A nanobody against a bacterial HicA toxin

A phenylalanine lies on one of the strands that form this site, with a histidine, a leucine and an arginine among the strand residues around it. The target is a HicA family toxin from a bacterial type II toxin-antitoxin system, and the binder is a nanobody. All structures here are models, and every effect on binding is a prediction drawn from them rather than a measurement.

Target sequence: MNRRDKLIQKMRNSPSGIRFSEIVSLLQHEGFVLFNRRGSHCTFHRADGRLLTIVRPHGARNTCHPADVRKILEATER

Starting nanobody: QVQLQESGGGLVQAGGSLRLSCAASGNYSSEDPMGWYRQAPGKEREFVAAINSDGNTIYADSVKGRFTISRDNAKNTVYLQMNSLKPEDTAVYYCASYDELYWGQGTQVTVSS

Predicted complex (target, then binder):
Amino acid sequence: MNRRDKLIQKMRNSPSGIRFSEIVSLLQHEGFVLFNRRGSHCTFHRADGRLLTIVRPHGARNTCHPADVRKILEATER
Amino acid sequence: QVQLQESGGGLVQAGGSLRLSCAASGNYSSEDPMGWYRQAPGKEREFVAAINSDGNTIYADSVKGRFTISRDNAKNTVYLQMNSLKPEDTAVYYCASYDELYWGQGTQVTVSS
């Protein structure tokens, strides 16, 4: 099982334990670029027109909100 | 609510150029990205180009190197410069504001061979 598949499995099983950097790396591998940032809201854009907005964690936390992890999972299943 | 009005479409020979304009008004925010999409007859609407508030751009692969998106925040206007036009670029071109993805009415571009 490659690193992408391991991360996807971790996102399904432990969505509260996913680092923002892991999500960014996955999105970049899927062809998304960070297109816009307004405060903690980061919008990723792909050349086929897909958009995803997720919230960068604040403070000492570096893990994403589980709702954002689920949003990314749904996007990768397409 | 935001109002978007596209202009600059028309009939052009293959290899030619057109410049589309999109004027934004209403509850428009210059901090939101703007973009262009197109829809050819019988096809799904597809992404063309987008520009964010900092001027960074992204293009569909089919238009890279031929199309340029730009933005004039003082005029609340976004432009699409289309060079080296091909018959497959024939479509209705729609301006979009990425805040809640508002759309204009579209402008027809027809590229003859």
């Amino acid at each position: 099982m490659n690193r992408r598949d391991k991360l996807i499995q971790k996102m399904r099983n432990s969505p509260s334990g996913i680092r923002f950097s892991e999500i960014v790396s996955l999105l970049q591998h899927e062809g998304f670029v960070l297109f816009n940032r307004r405060g903690s809201h980061c919008t990723f854009h792909r050349a086929d027109g897909r958009l995803l907005t997720i919230v960068r964690p604040h403070g000492a936390r570096n893990t994403c909100h589980p709702a954002d992890v689920r949003k990314i999972l749904e996007a990768t299943e397409r | 609510q935001v109002q978007l009005q596209e202009s600059g479409g028309g009939l052009v020979q293959a290899g030619g150029s057109l410049r589309l304009s999109c004027a934004a008004s209403g509850n428009y925010s210059s901090e939101d990205p703007m973009g262009w999409y197109r829809q050819a007859p019988g096809k799904e609407r597809e992404f063309v180009a987008a520009i964010n508030s900092d001027g960074n751009t992204i293009y569909a692969d089919s238009v890279k190197g031929r199309f340029t998106i730009s933005r004039d925040n003082a005029k609340n206007t976004v432009y699409l410069q289309m060079n080296s036009l091909k018959p497959e670029d024939t479509a209705v071109y729609y301006c979009a504001s990425y805040d809640e993805l508002y759309w204009g009415q579209g402008t027809q571009v027809t590229v003859s061979s």

Residues are numbered sequentially along each chain, not by an antibody scheme. Each mutant is compared with the parent sequence, the best design up to that point. The first parent is the starting nanobody, for which modeling finds no reliable placement on the target.

Asn56→Leu, in the binder's CDR2, gives a far better predicted binder. The nanobody now takes up a defined position, with Leu56 against the target's Phe35. A branched hydrocarbon probably covers this aromatic ring more favorably than a polar amide can. The mutant becomes the parent sequence.

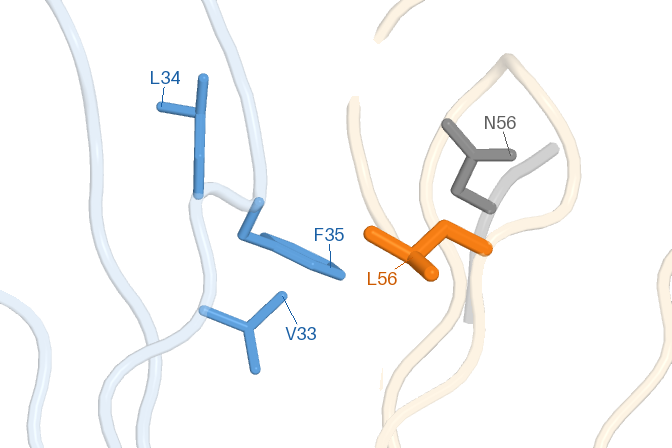
Asn56→Leu near target Val33, Leu34 and Phe35, with the old side chain in gray, the new one in orange and target residues in blue. Dashes in these pictures mark polar contacts in a single prediction; the description keeps to bonds found in a majority of the models.

With Pro33→Ser + Ala50→Gln, computed binding goes down sharply. In the parent, Pro33 of CDR1 rests on the target's Phe35 and Asn36, and Ala50 of CDR2 also meets Phe35. The mutant has no dependable binding mode. Both replacements bring polar groups to the ring, and glutamine adds bulk, so either could be responsible.

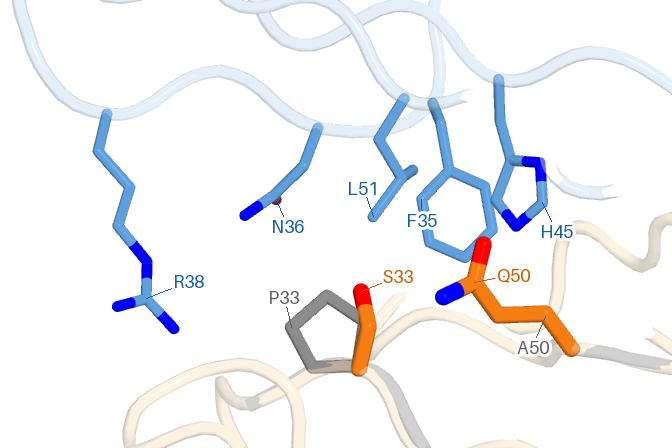
Pro33→Ser + Ala50→Gln laid onto the parent's pose, with target Phe35, Asn36, Arg38, His45 and Leu51.

Tyr98→Ile + Glu100→Ser, both in CDR3, leaves computed binding about level. Tyr98 lies against the target's Phe35, His45 and Leu51 and hydrogen-bonds to His45, whereas isoleucine retains only the Phe35 contact. Neither residue at binder position 100 touches the target consistently. Elsewhere, the binder's Asp32 loses a salt bridge to target Arg38, while its Asp99 gains a hydrogen bond to target Asn36. Gains and losses may offset each other, and the parent is kept.

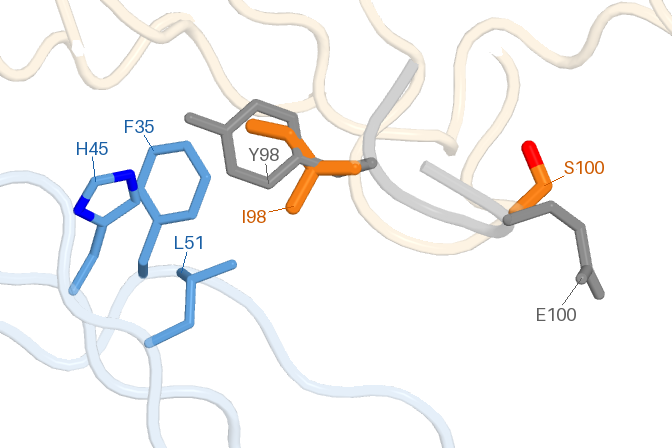
Tyr98→Ile + Glu100→Ser, with target Phe35, His45 and Leu51.

The Tyr98→Arg mutant is far inferior by the score. The tyrosine's packing and hydrogen bond give way to a complex that cannot be modeled with confidence. A flexible, positively charged side chain seems ill suited to the largely nonpolar patch of Phe35, His45 and Leu51, especially with the target's Arg38 nearby.

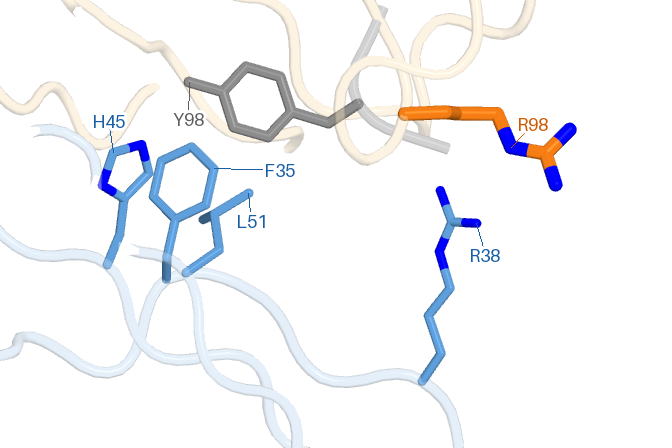
Tyr98→Arg laid onto the parent's pose, with target Phe35, Arg38, His45 and Leu51.

Asp32→Leu + Asn52→Gly makes a much poorer predicted binder. Leucine cannot form the salt bridge from CDR1 to the target's Arg38. Glycine removes a CDR2 side chain that both touches target Phe35 and hydrogen-bonds to its backbone. No convincing placement remains, and the effects of the two losses cannot be separated.

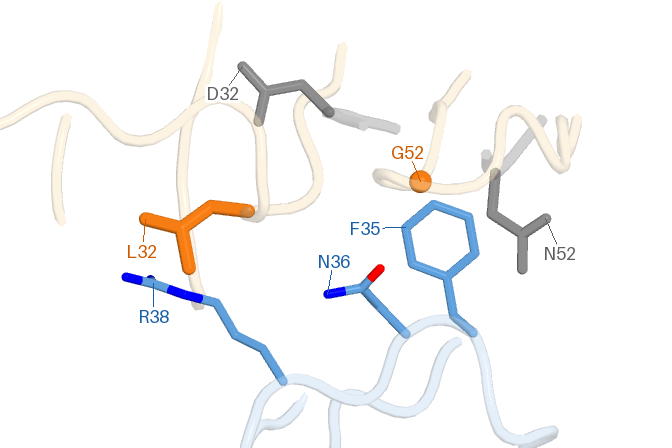
Asp32→Leu + Asn52→Gly, with target Phe35, Asn36 and Arg38.

For Asn52→Asp, computed binding goes down steeply. Aspartate has nearly the shape of asparagine, yet the nanobody no longer settles on the target. The replacement removes the amide's hydrogen-bond donor and puts a negative charge beside Phe35, which suggests that the neutral amide and its bond to the target backbone matter more than shape alone.

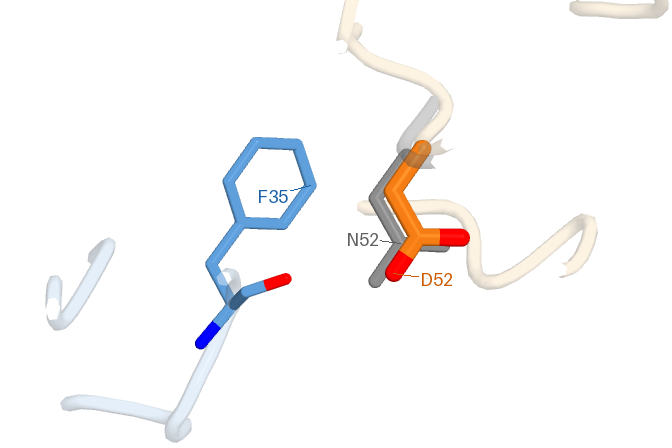
Asn52→Asp laid onto the parent's pose, with target Phe35.

Leu56→His is inferior by the score, and by a wide margin. The leucine's contact with target Phe35 is removed, and the binding mode becomes uncertain. Histidine is aromatic but also polar, and since asparagine fares poorly here too, the position appears to call for a nonpolar side chain.

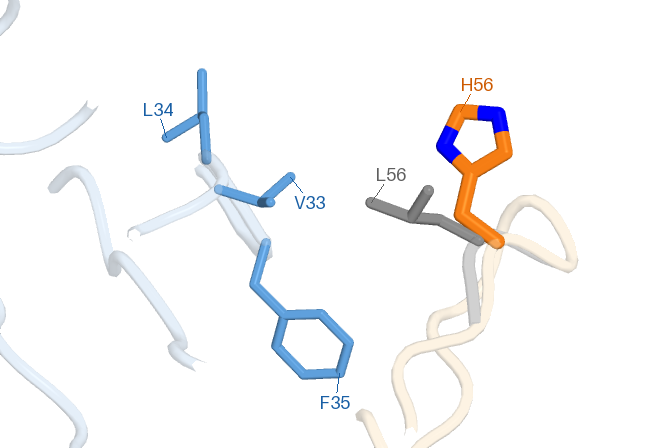
Leu56→His laid onto the parent's pose, with target Val33, Leu34 and Phe35.

Tyr28→Phe, in CDR1, yields a better predicted binder. Neither ring makes lasting contact with the target, so the contacts do not explain the gain. Removing the hydroxyl might influence the conformation of the loop. Phe28 joins Leu56 in the parent sequence.

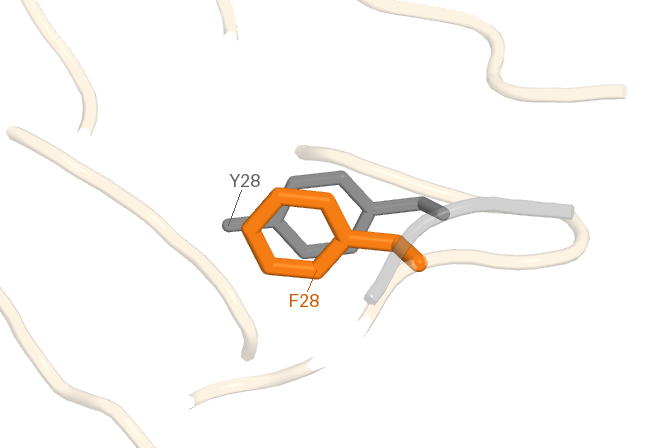
Tyr28→Phe, with no target residue close enough to be drawn.

Under Ile58→Tyr, computed binding goes a long way down. Ile58 of CDR2 nestles against the target's Val33, Phe35 and His45, while the tyrosine mutant finds no trustworthy position. A long, rigid ring probably cannot fit where the compact isoleucine does.

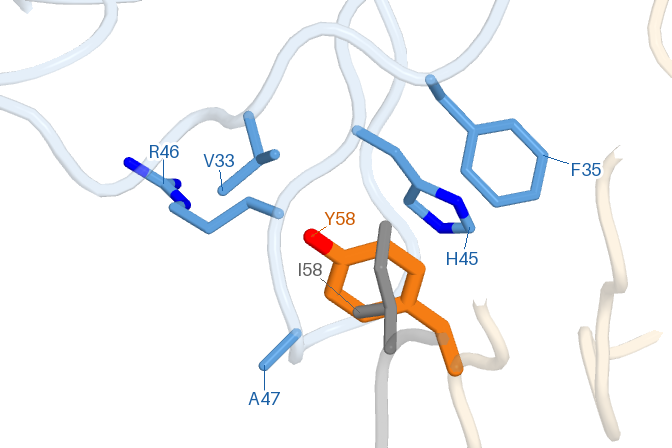
Ile58→Tyr, with target Val33, Phe35, His45, Arg46 and Ala47.

Ile58→Leu + Tyr98→Ile produces a poorer predicted binder. Leu58 keeps the target's Phe35 and His45 but leaves Val33 for Arg46 and Ala47. Ile98 touches His45 and Leu51, without the tyrosine's hydrogen bond or its contact with Phe35. The binder's framework Phe47 also parts from target Asp48, and its Asp99 loses the salt bridge it makes to Arg38 in this parent. The nanobody seems to sit a little differently, though neither replacement can be singled out.

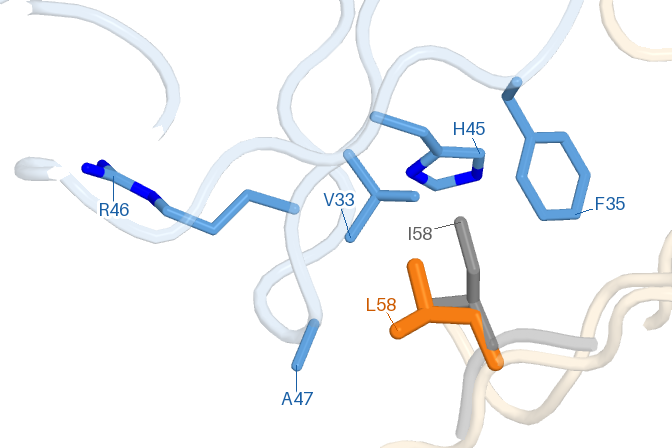
Ile58→Leu, with target Val33, Phe35, His45, Arg46 and Ala47.

By the score, Ile51→Arg + Ile58→Phe is greatly inferior. Ile51 of CDR2 only grazes the target's Phe35, while Ile58 packs on Val33, Phe35 and His45. The mutant has no well-defined complex. Phenylalanine may crowd the site as tyrosine appears to, but arginine could also disturb the nanobody's own packing.

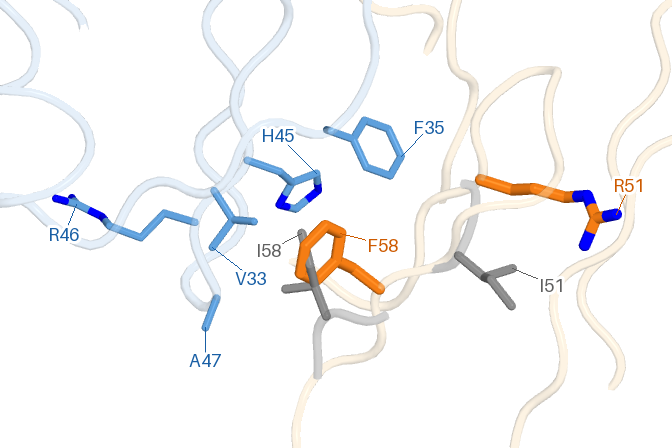
Ile51→Arg + Ile58→Phe, with target Val33, Phe35, His45, Arg46 and Ala47.

With Tyr98→Ile alone, computed binding goes down. Isoleucine reaches the same target residues as tyrosine, Phe35, His45 and Leu51, but cannot hydrogen-bond to His45, and the neighboring Asp99 loses its salt bridge to target Arg38. Tyrosine's advantage plausibly lies in combining packing with a polar bond. That advantage may depend on context, since Ile98 together with Ser100 made little difference in an earlier parent.

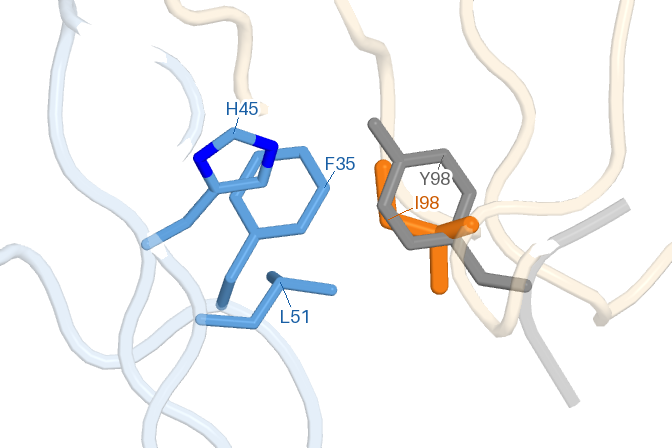
Tyr98→Ile, with target Phe35, His45 and Leu51.

Asn52→Phe + Ile58→Val gives a far poorer predicted binder. Phenylalanine cannot reproduce the asparagine's hydrogen bond to the backbone of target Phe35, and valine offers less surface to Val33, Phe35 and His45. Either change might account for the lack of a credible binding mode.

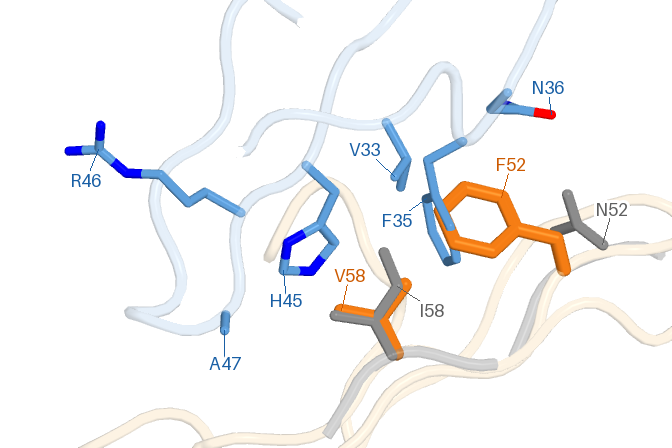
Asn52→Phe + Ile58→Val laid onto the parent's pose, with target Val33, Phe35, Asn36, His45, Arg46 and Ala47.

Asp99→Glu, in CDR3, is roughly equivalent by the score. The longer acid preserves the salt bridge to the target's Arg38, lies along that side chain and adds a hydrogen bond to Asn36. The extra contacts bring no evident benefit, perhaps because polar bonds at an exposed edge compete with water. The parent sequence keeps Asp99.

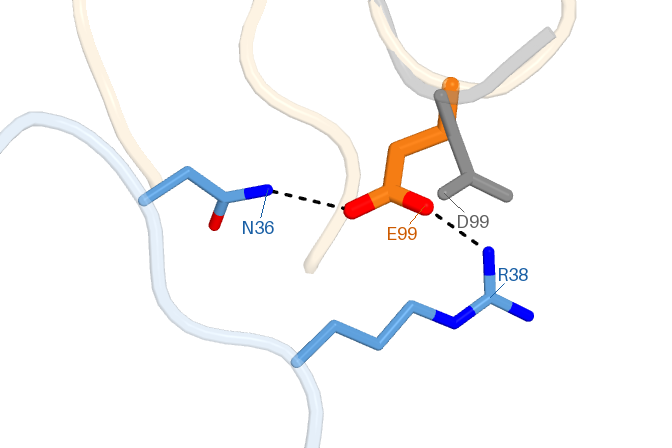
Asp99→Glu, with target Asn36 and Arg38.

With Asp54→Gly + Asp99→Leu, computed binding goes up. Position 54 in CDR2 has no persistent target contact before or after. Leu99 exchanges the salt bridge for packing against the target's Arg38, whose side chain offers a hydrocarbon stretch as well as a charge. The ion pair thus appears dispensable, but the gain could come from the leucine, from glycine easing the CDR2 turn, or from both. The two replacements enter the parent sequence.

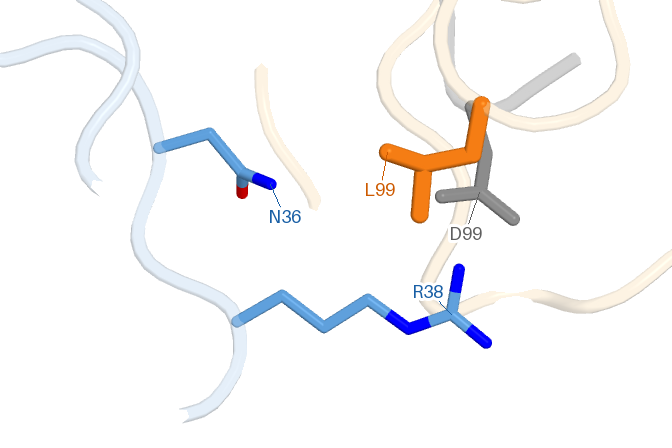
Asp99→Leu, with target Asn36 and Arg38.

The Ala50→Asp + Asn52→Phe mutant is a much poorer predicted binder. A charge replaces the methyl group that meets target Phe35, and a bulky ring replaces the amide bonded to its backbone. The model again offers no secure placement, and both changes are plausible causes.

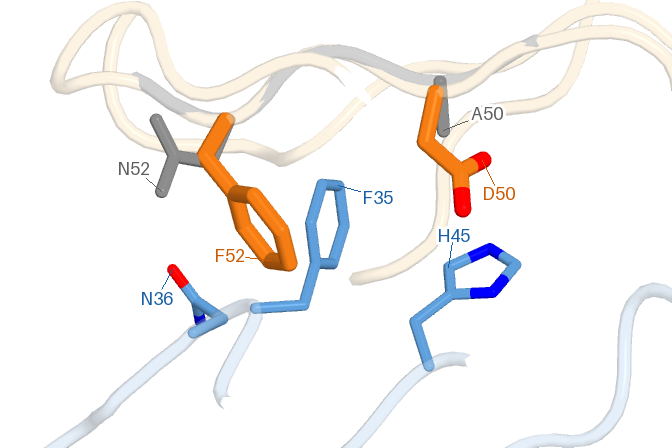
Ala50→Asp + Asn52→Phe laid onto the parent's pose, with target Phe35, Asn36 and His45.

The best design overall carries Tyr28→Phe + Asp54→Gly + Asn56→Leu + Asp99→Leu. It is a far better predicted binder than the starting nanobody, although its interface is modeled with only moderate confidence.

Final nanobody: QVQLQESGGGLVQAGGSLRLSCAASGNFSSEDPMGWYRQAPGKEREFVAAINSGGLTIYADSVKGRFTISRDNAKNTVYLQMNSLKPEDTAVYYCASYLELYWGQGTQVTVSS

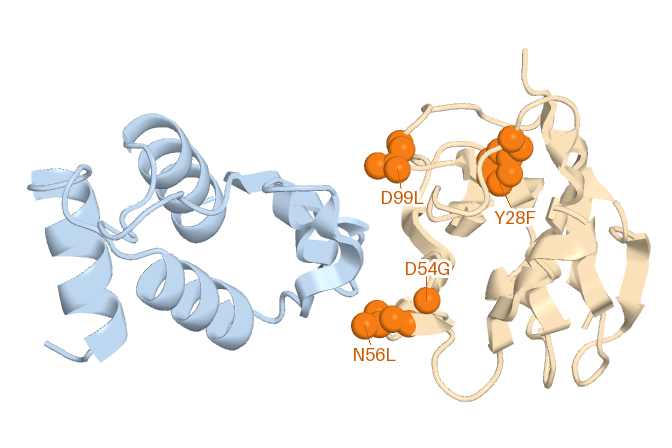
The final complex, with the target in pale blue, the binder in pale orange and the side chains that differ from the start as orange spheres.

The predictions favor a binder that surrounds the target's Phe35 with closely fitting, uncharged side chains. They prefer nonpolar leucine at binder position 56, asparagine at 52 for its hydrogen bond to the target backbone, and tyrosine at 98 to cover Phe35, His45 and Leu51 while bonding to His45. Compact Ile58 spans Val33, Phe35 and His45, and small Pro33 and Ala50 complete the enclosure, though these last two are replaced only alongside other changes.

At the margins, the binder's Phe47 lies on the target's His45 and the loop from Ala47 to Gly49, and position 99 meets Arg38 with either an acid or a leucine. Phe28 is favored for reasons the contacts do not reveal, and Gly54 only in company with Leu99. The changes to avoid, according to the predictions, are a charge at 52 or 98, a polar side chain at 56, an aromatic ring at 58 and probably any increase in bulk or polarity at 50.